Engineer: The target is antibiotic biosynthesis monooxygenase from Actinomadura: MALPEPPYIAVYITSILSDDLDGYDELNDQMVKLSEEQPGYLGRESLPGEGNEERVVIYWRDLESLKGWRLHPEHQVAMRAGRERYYTSYDIRVTRVEREYGFRRDPAG

The starting antibody Fv, numbered sequentially along each chain, is: VH: QVQLVQSGAEVKKPGSSVKVSCKASGYTLLSYTISWVRQAPGQGLEWIGGIFPIVAIANYNAKFQGRVTITVDKSTTTAYMELSSLRSEDTAVYFCARRSFVKPRGGFDVWGQGTTVTVSS VL: DIQMTQSPSSLSASVGDRVTITCKASQSVWNYLAWYQQKPGKAPKFLIYAASSRESGVPDRFSGSGSGTDFTLTISSLQPEDFATYFCQQGSAYPFTFGQGTKLEIK

This is the structural model for those sequences.
């Protein structure tokens, strides 16, 4: 995944799933596709979770584009379904990436 | 081949209710929302509400809250809008329309033919 | 509610003319703006989504532009079948709202 030069927004989401997941996979797939089409969407990645925990990072160009996604009408319906059925809890951290650094070792060695 | 086919015209007395149907065909119902939009004679378009079929959650324009119920029957692929406590100003053509999740920032791409509801004493 | 105001309310033009219709939102709707064409006795026909993207089958003479609060529909060379009423619609927030319409008549 190629992100632009900093700064950009990284949104960390940790969700605890309920035991009522009827329709969840379909709704989640549609919201992922919808988010990928939003202005300012940069990418997403899954992080390791334990048990019924789901963790994801979603990258946005700026806070304005994130606001557009947060206020999107169909996304708001999906968030309501999450609060009413699919999640027992969730936590969201909105962060600003100021710098990034990396190293990659040649795997032949 | 994508179609939304609505029930026929209705003439109603003030204070009664009307229920309009909208049969969807030619597409995957669960990938779209269904909304209801009305147009009074010589007037513009007014969004009444819509339904999200996957979870059967409806949203309503506050102007109609308490008088409108929007439902969907997945087995018949039919959406319904019921408007109660009718008044003469509810006289309008009522359209159903769909909105896609797959086109970013999309509008209502397919509309039903409209159902004329006339409310007169 | 987000108010959508179209200008002009009506206009007269000739076949071959270039026509511009504007739509102003009372607050930012980003590019969640659609345009529709409606002929008497018919349902609206979807023309433009995302402010500037043409729906499949819509002729190239129709174009949309703008973002935020100010939007424009342009018809570059009017054809006889283009005389109709045009509506803008915001899709960024419930309730969805439409402009009051612009009636385009033959001169």
């Amino acid at each position: 995944m190629a992100l632009p030069e900093p700064p950009y927004i990284a949104v960390y989401i940790t969700s605890i799933l309920s035991d009522d997941l009827d329709g969840y996979d379909e709704l989640n797939d549609q919201m992922v596709k919808l988010s990928e089409e939003q202005p300012g969407y940069l990418g997403r990645e899954s992080l390791p979770g334990e048990g019924n925990e789901e963790r994801v990072v979603i990258y946005w160009r700026d806070l304005e584009s994130l606001k557009g996604w947060r206020l999107h009408p169909e996304h708001q319906v999906a968030m309501r379904a999450g609060r009413e059925r699919y999640y027992t809890s969730y936590d969201i951290r909105v962060t600003r990436v100021e710098r990034e650094y990396g190293f990659r070792r040649d795997p032949a060695g | 081949q994508v179609q939304l086919v609505q029930s026929g015209a209705e003439v109603k007395k003030p204070g009664s209710s009307v229920k309009v149907s909208c049969k969807a065909s030619g597409y995957t119902l669960l990938s779209y929302t269904i909304s209801w939009v009305r147009q009074a004679p010589g007037q513009g378009l007014e969004w009444i509400g819509g339904i999200f079929p996957i979870v059967a959650i409806a949203n309503y324009n506050a102007k109609f809250q308490g008088r409108v119920t929007i439902t969907v029957d997945k087995s018949t692929t039919t959406a319904y809008m019921e408007l109660s406590s009718l008044r003469s100003e509810d006289t309008a053509v009522y359209f159903c329309a769909r909105r896609s999740f797959v086109k970013p920032r999309g509008g209502f791409d397919v509309w039903g033919q409209g159902t004329t509801v006339t409310v007169s004493s | 509610d987000i108010q959508m105001t179209q200008s002009p309310s009506s206009l007269s033009a000739s076949v071959g003319d270039r026509v511009t219709i504007t739509c102003k939102a009372s607050q930012s709707v980003w590019n969640y703006l659609a345009w529709y064409q409606q002929k008497p006795g018919k349902a609206p026909k979807f023309l433009i989504y995302a402010a500037s993207s043409r729906e499949s089958g819509v002729p190239d003479r129709f174009s949309g532009s703008g973002s935020g609060t100010d939007f424009t529909l342009t018809i570059s060379s009017l054809q006889p079948e283009d005389f109709a009423t045009y509506f803008c619609q915001q899709g960024s927030a419930y309730p969805f709202t439409f402009g009051q319409g612009t009636k385009l008549e033959i001169k």

Analyst: All structures and binding effects here are computed estimates, untested by experiment.

Engineer: The first step is L:F96W, in light-chain CDR-L3. The start has no reliable pose, so L:Phe96 has no assignable contacts. Would you expect this substitution to help the binder engage the target?

Analyst: No, it should hinder engagement. The pose stays uncertain, so contacts cannot explain why.

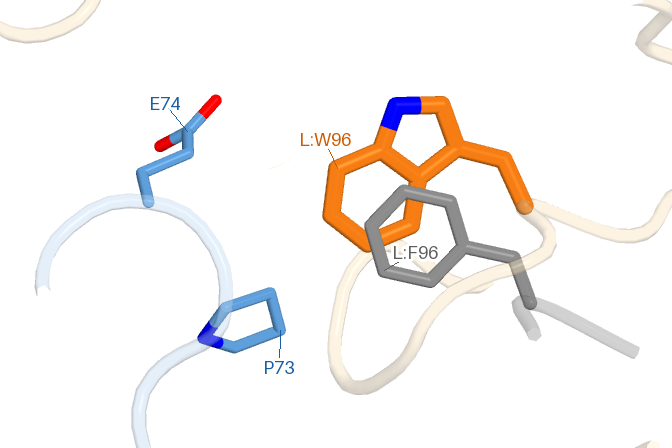
L:F96W near target Pro73 and Glu74, with the old side chain gray, the new one orange and target residues blue. The close-ups each come from a single predicted structure, whose polar contacts are dashed; only those that persist from model to model count as bonds in the text.

Engineer: H:Leu30, in heavy-chain CDR-H1, likewise has no defined partner. Does H:L30N improve complementarity at the interface?

Analyst: Yes, predicted binding improves, making this the running best. H:Asn30 rests against target Glu26 and hydrogen-bonds to it. An amide probably suits that acidic neighbor better than a hydrocarbon does.

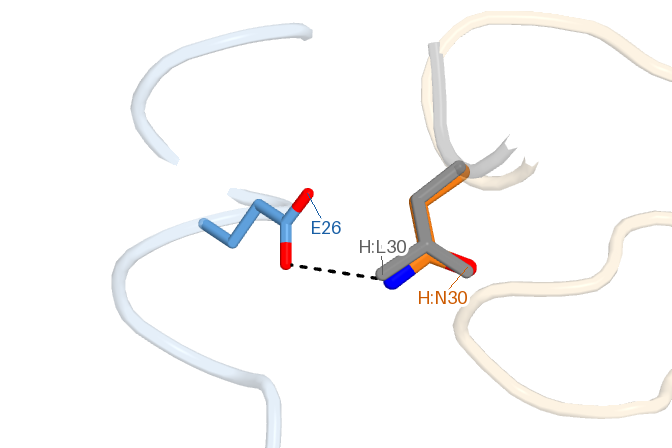
H:L30N beside target Glu26.

Engineer: In CDR-L1, L:Tyr32 hydrogen-bonds to target Gln38 and lies against His72. In the model, does L:Y32S tighten or loosen the complex?

Analyst: Neither; the modelled complex is about as tight, so tyrosine stays. Serine makes no lasting contact, and H:Asn30 loses its packing against target Glu26. The tyrosine's contacts appear dispensable.

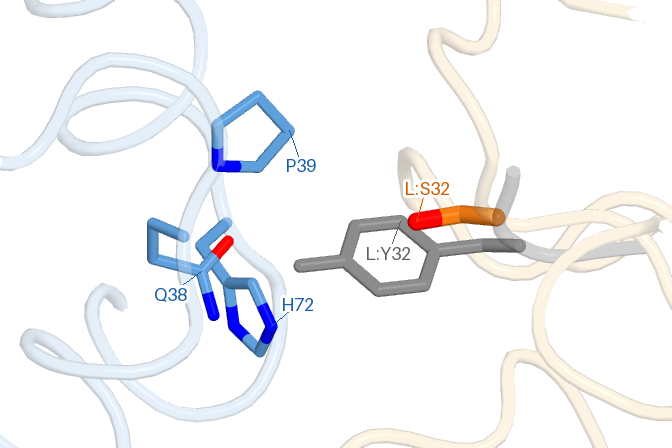
L:Y32S with target Gln38, Pro39 and His72.

Engineer: H:Phe101, in CDR-H3, presses against target Gln30, Met31 and Glu74. How does H:F101V fare compared with the running best?

Analyst: It is predicted to fare better and is carried forward. Valine keeps only the contact with target Gln30. A compact side chain may let neighboring binder residues settle more comfortably against the helices.

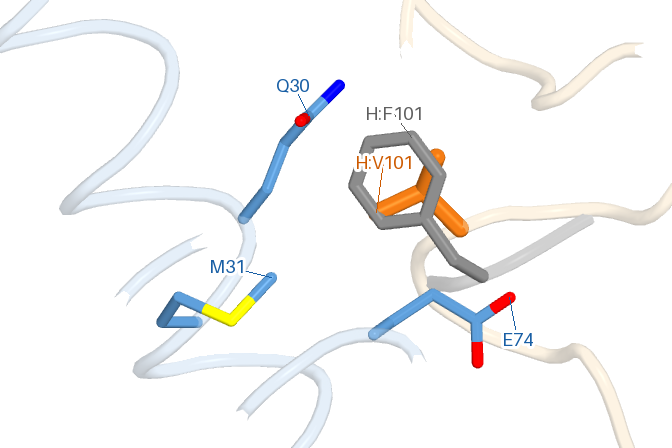
H:F101V with target Gln30, Met31 and Glu74.

Engineer: In CDR-H2, H:Ile57 sits against target Val77, Arg80 and Ala81. Does H:I57A compromise recognition?

Analyst: Yes, predicted recognition suffers. Alanine only grazes target Val77 and Arg80, although H:Ile54 gains contact with target Gln30. A methyl group is probably too short to cover this largely nonpolar patch.

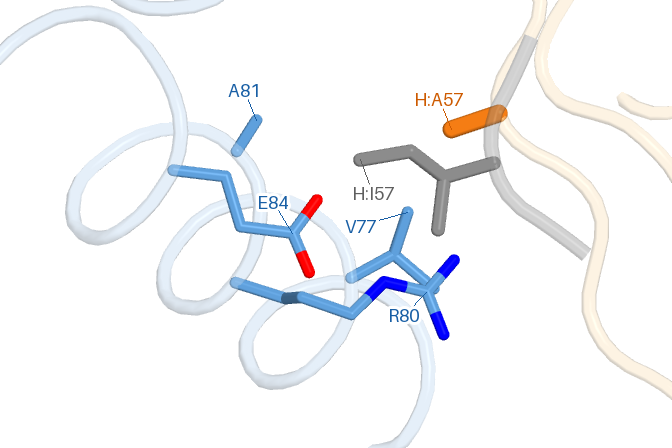
H:I57A with target Val77, Arg80, Ala81 and Glu84.

Engineer: This step pairs H:A58D in CDR-H2 with L:W30Y in CDR-L1. H:Ala58 has a backbone hydrogen bond with target Arg80, while L:Trp30 covers target Pro39, Glu64 and Ser65. Would you expect the pair to help engagement?

Analyst: No, it should hinder engagement. H:Asp58 keeps the backbone bond and adds a salt bridge to target Arg80, but L:Tyr30 merely brushes target Glu64 and Gly68. Losing the broad indole surface may outweigh the charge pairing, though neither substitution is isolated.

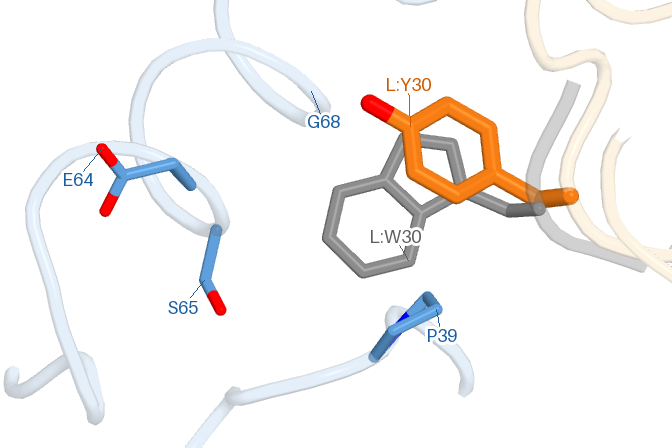
L:W30Y with target Pro39, Glu64, Ser65 and Gly68.

Engineer: H:Ser31, in CDR-H1, just reaches target Gln30. Does H:S31I improve complementarity?

Analyst: No, computed binding worsens. Isoleucine makes the same marginal contact, so the contacts offer no clear explanation. It may add nonpolar surface with nowhere to bury it.

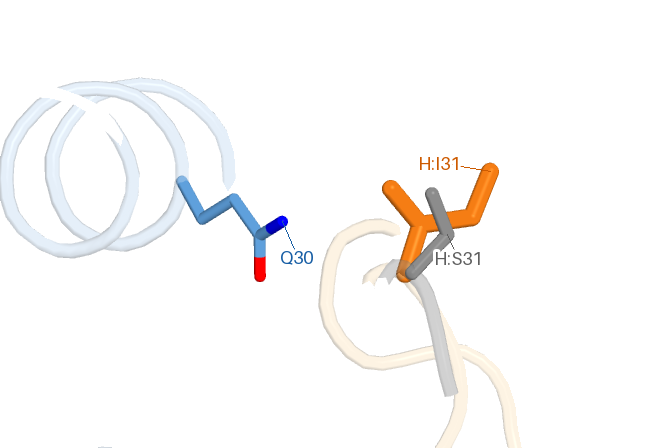
H:S31I near target Gln30.

Engineer: H:Ile54, in CDR-H2, leans on target Glu26 and Leu27. Does H:I54S tighten or loosen the modelled complex?

Analyst: Neither; predicted binding is about the same, and isoleucine stays. Serine skims target Glu26 and Gln30, and H:Phe52 loses contact with target Met31. The contacts do not explain why this costs so little.

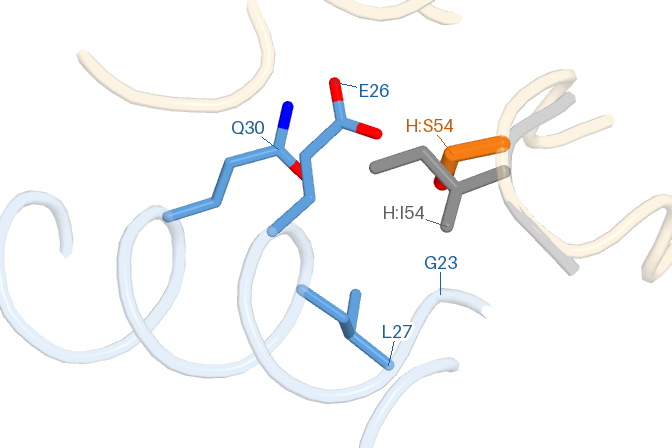
H:I54S with target Gly23, Glu26, Leu27 and Gln30.

Engineer: Now L:Y32S comes with L:Y94F in CDR-L3. L:Tyr32 contacts target Gln38 and His72, and L:Tyr94 lies over target Pro73 and Val77. How does this variant fare against the running best?

Analyst: It fares better in the predictions, and both substitutions are kept. L:Phe94 holds the same partners, L:Ser32 has no stable contact, and H:Asn30 loses its hydrogen bond to target Glu26. Since L:Y32S alone is about neutral, the gain may come from removing a hydroxyl beside nonpolar Pro73 and Val77, though that comparison uses an earlier background.

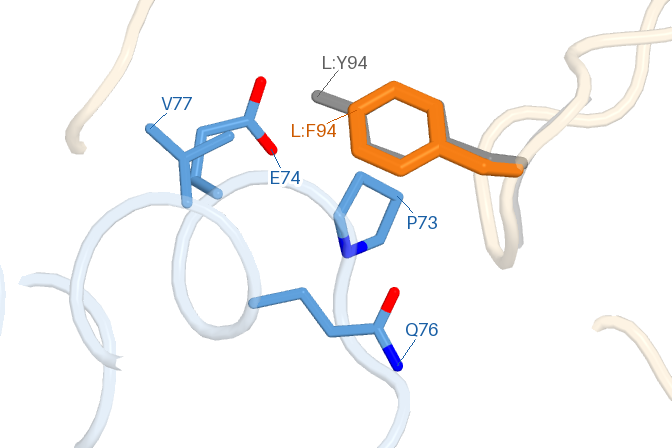
L:Y94F with target Pro73, Glu74, Gln76 and Val77.

Engineer: H:Phe52, in CDR-H2, nestles among target Leu27, Met31 and Val77, while H:Val101 meets target Gln30. Do H:F52D and H:V101L together compromise recognition?

Analyst: Yes, predicted recognition is severely compromised, and no reliable pose remains. Putting a carboxylate into a hydrophobic patch is a plausible cause, but the leucine's share cannot be separated.

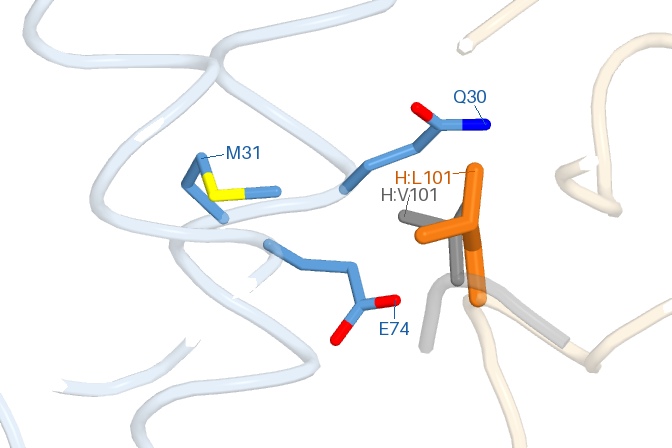
H:V101L, with the variant laid onto the earlier design's pose, near target Gln30, Met31 and Glu74.

Engineer: With H:Val101 still against target Gln30, would you expect H:V101W to help engagement?

Analyst: No, it should hinder it. Tryptophan reaches target Leu27, Gln30, Met31 and Glu74. However, H:Asn30 loses its backbone hydrogen bond with target Gln30, H:Phe52 leaves target Leu27, and H:Val55 leaves target Tyr86. The large ring seems to gain contacts at its neighbors' expense.

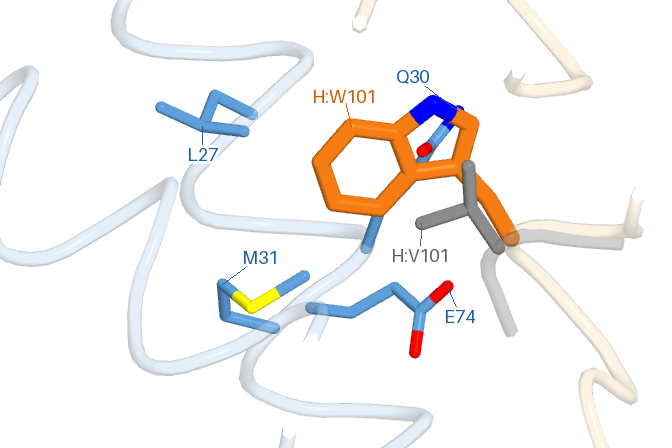
H:V101W with target Leu27, Gln30, Met31 and Glu74.

Engineer: H:Val55, in CDR-H2, fits against target Ala81 and Tyr86. Does H:V55Y improve complementarity?

Analyst: No, modelled binding worsens greatly. Tyrosine contacts target Leu27 and Ala81 and hydrogen-bonds to Gln30, but H:Phe52 and H:Ile54 both lose target Leu27. Its bulk probably disrupts the loop's hydrophobic packing.

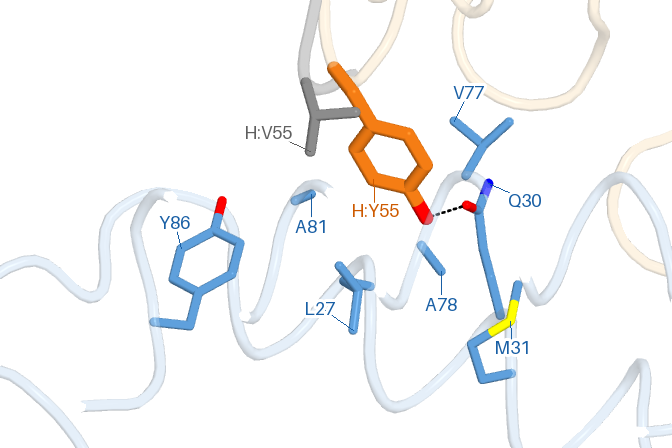
H:V55Y amid target residues including Leu27, Gln30, Ala81 and Tyr86.

Engineer: In CDR-H3, H:Pro104 rests on target Leu34. In the model, does H:P104S tighten or loosen the complex?

Analyst: Neither; computed binding is about unchanged, so proline stays. Serine lightly touches target Leu34, Glu37, His72 and Glu74. H:Asn30 regains packing and hydrogen bonding with target Glu26, and H:Thr33 meets target Glu74, perhaps offsetting the loss.

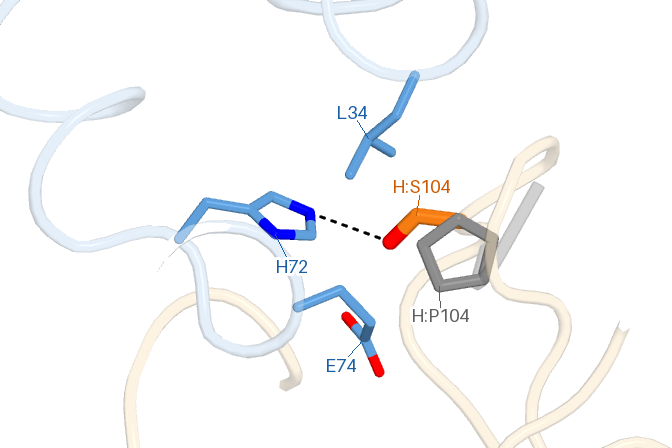
H:P104S with target Leu34, His72 and Glu74.

Engineer: H:Ile54 still lies against target Glu26 and Leu27. Could you briefly describe how H:I54L fares?

Analyst: It is predicted to fare better and becomes the running best. Leucine has the same partners, so contacts alone do not explain the gain. With serine about neutral here, leucine's particular shape may matter more than hydrophobicity itself.

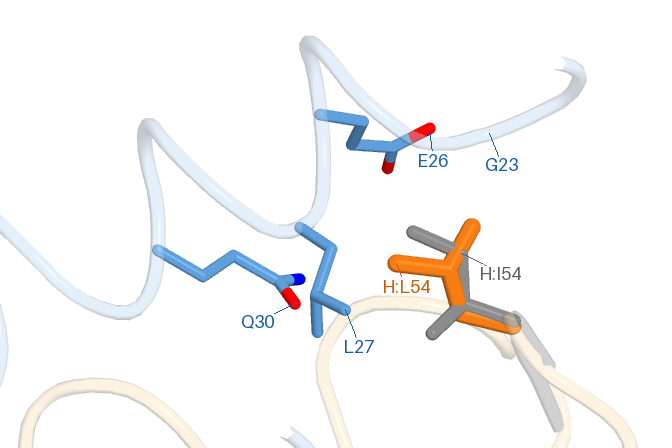
H:I54L with target Gly23, Glu26, Leu27 and Gln30.

Engineer: H:V101Q replaces the valine resting against target Gln30. Does it compromise recognition?

Analyst: Yes, recognition is expected to suffer. Glutamine contacts target Gln30 and Glu74, while H:Phe52 loses target Leu27. Like phenylalanine and tryptophan, it reaches farther than valine, suggesting that longer side chains crowd this spot.

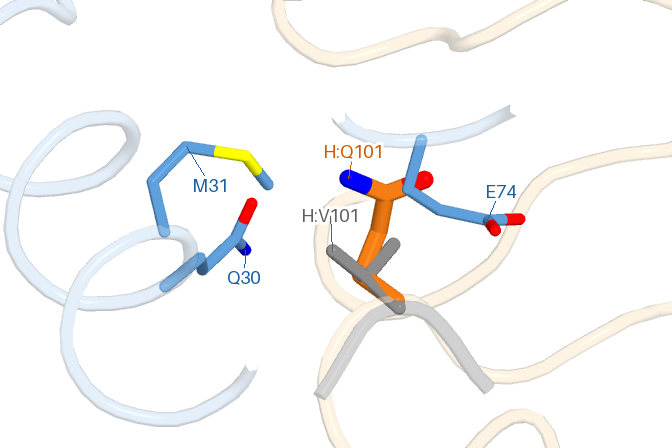
H:V101Q with target Gln30, Met31 and Glu74.

Engineer: L:Gly91, in CDR-L3, has only glancing contact with target Pro73. Would you expect L:G91M to help engagement?

Analyst: No, it should hinder engagement severely. Methionine also just grazes Pro73. H:Arg99 loses packing with target Glu74, H:Val102 loses target Lys33, and H:Pro104 shifts from target Leu34 to Glu37. The added side chain probably pushes CDR-H3 out of place.

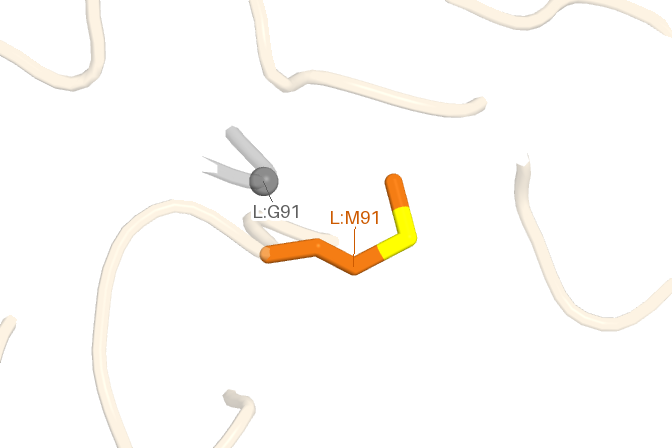
L:G91M, with no target residue close enough to be drawn.

Engineer: H:Val55 still touches target Ala81 and Tyr86. Does H:V55G improve complementarity?

Analyst: No, predicted binding is far worse. Glycine gives up both contacts and only brushes target Arg85, while H:Asn59 gains a hydrogen bond to target Arg80. Removing the side chain likely leaves a gap and may make the loop more flexible.

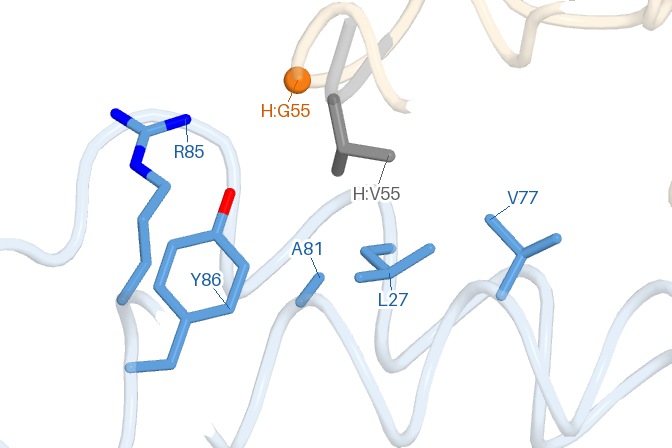
H:V55G with target Leu27, Val77, Ala81, Arg85 and Tyr86.

Engineer: H:P104H replaces the proline lying on target Leu34. Does it tighten or loosen the modelled complex?

Analyst: Neither; expected binding is about equal, so proline stays. Histidine finds no consistent partner, but H:Arg105 gains a salt bridge with target Glu37, which may compensate.

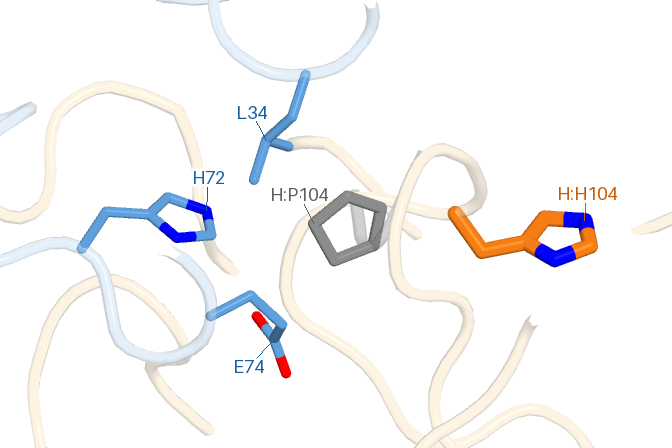
H:P104H with target Leu34, His72 and Glu74.

Engineer: Which design ranks best overall?

Analyst: The one carrying H:L30N, H:I54L, H:F101V, L:Y32S and L:Y94F. Its predicted binding is far better than the start's, and its interface is confidently modelled: VH: QVQLVQSGAEVKKPGSSVKVSCKASGYTLNSYTISWVRQAPGQGLEWIGGIFPLVAIANYNAKFQGRVTITVDKSTTTAYMELSSLRSEDTAVYFCARRSVVKPRGGFDVWGQGTTVTVSS VL: DIQMTQSPSSLSASVGDRVTITCKASQSVWNSLAWYQQKPGKAPKFLIYAASSRESGVPDRFSGSGSGTDFTLTISSLQPEDFATYFCQQGSAFPFTFGQGTKLEIK

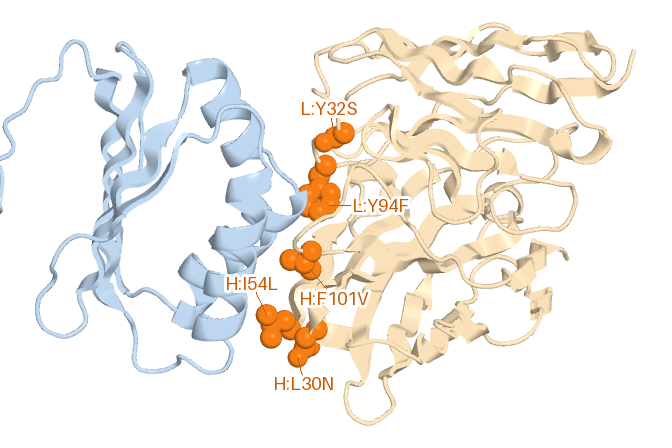
The whole final complex, with the target pale blue, the binder pale orange and side chains differing from the start as orange spheres.

Engineer: What does this target want from a binder?

Analyst: The predictions favor closely fitted nonpolar side chains across its helices. In CDR-H2, H:Phe52 covers target Leu27 and Val77, H:Leu54 meets target Glu26 and Leu27, and H:Ile57 spans target Val77, Arg80 and Ala81. Size appears especially important at H:Val55, against target Ala81 and Tyr86, where both tyrosine and glycine fare far worse.

In CDR-H3, they favor compact H:Val101 against target Gln30. H:Arg99 forms a salt bridge with target Glu74 and H:Val102 contacts target Gln30 and Lys33, though neither is varied. In CDR-H1, polar H:Asn30 is preferred to leucine and ends with a backbone hydrogen bond to target Gln30.

The light chain supplies aromatic rings: L:Phe94 and L:Phe96 at target Pro73, and L:Trp30 over target Pro39, Glu64 and Ser65. L:Gly91 seems to leave necessary room, whereas the positions of L:Ser32 and H:Pro104 look tolerant.

The predictions argue against lengthening H:Val101, trimming H:Ile57, adding bulk at H:Ser31, L:Gly91 or L:Phe96, and probably placing a charge at H:Phe52. They also disfavor gaining contacts at one residue when the price is its neighbors' packing.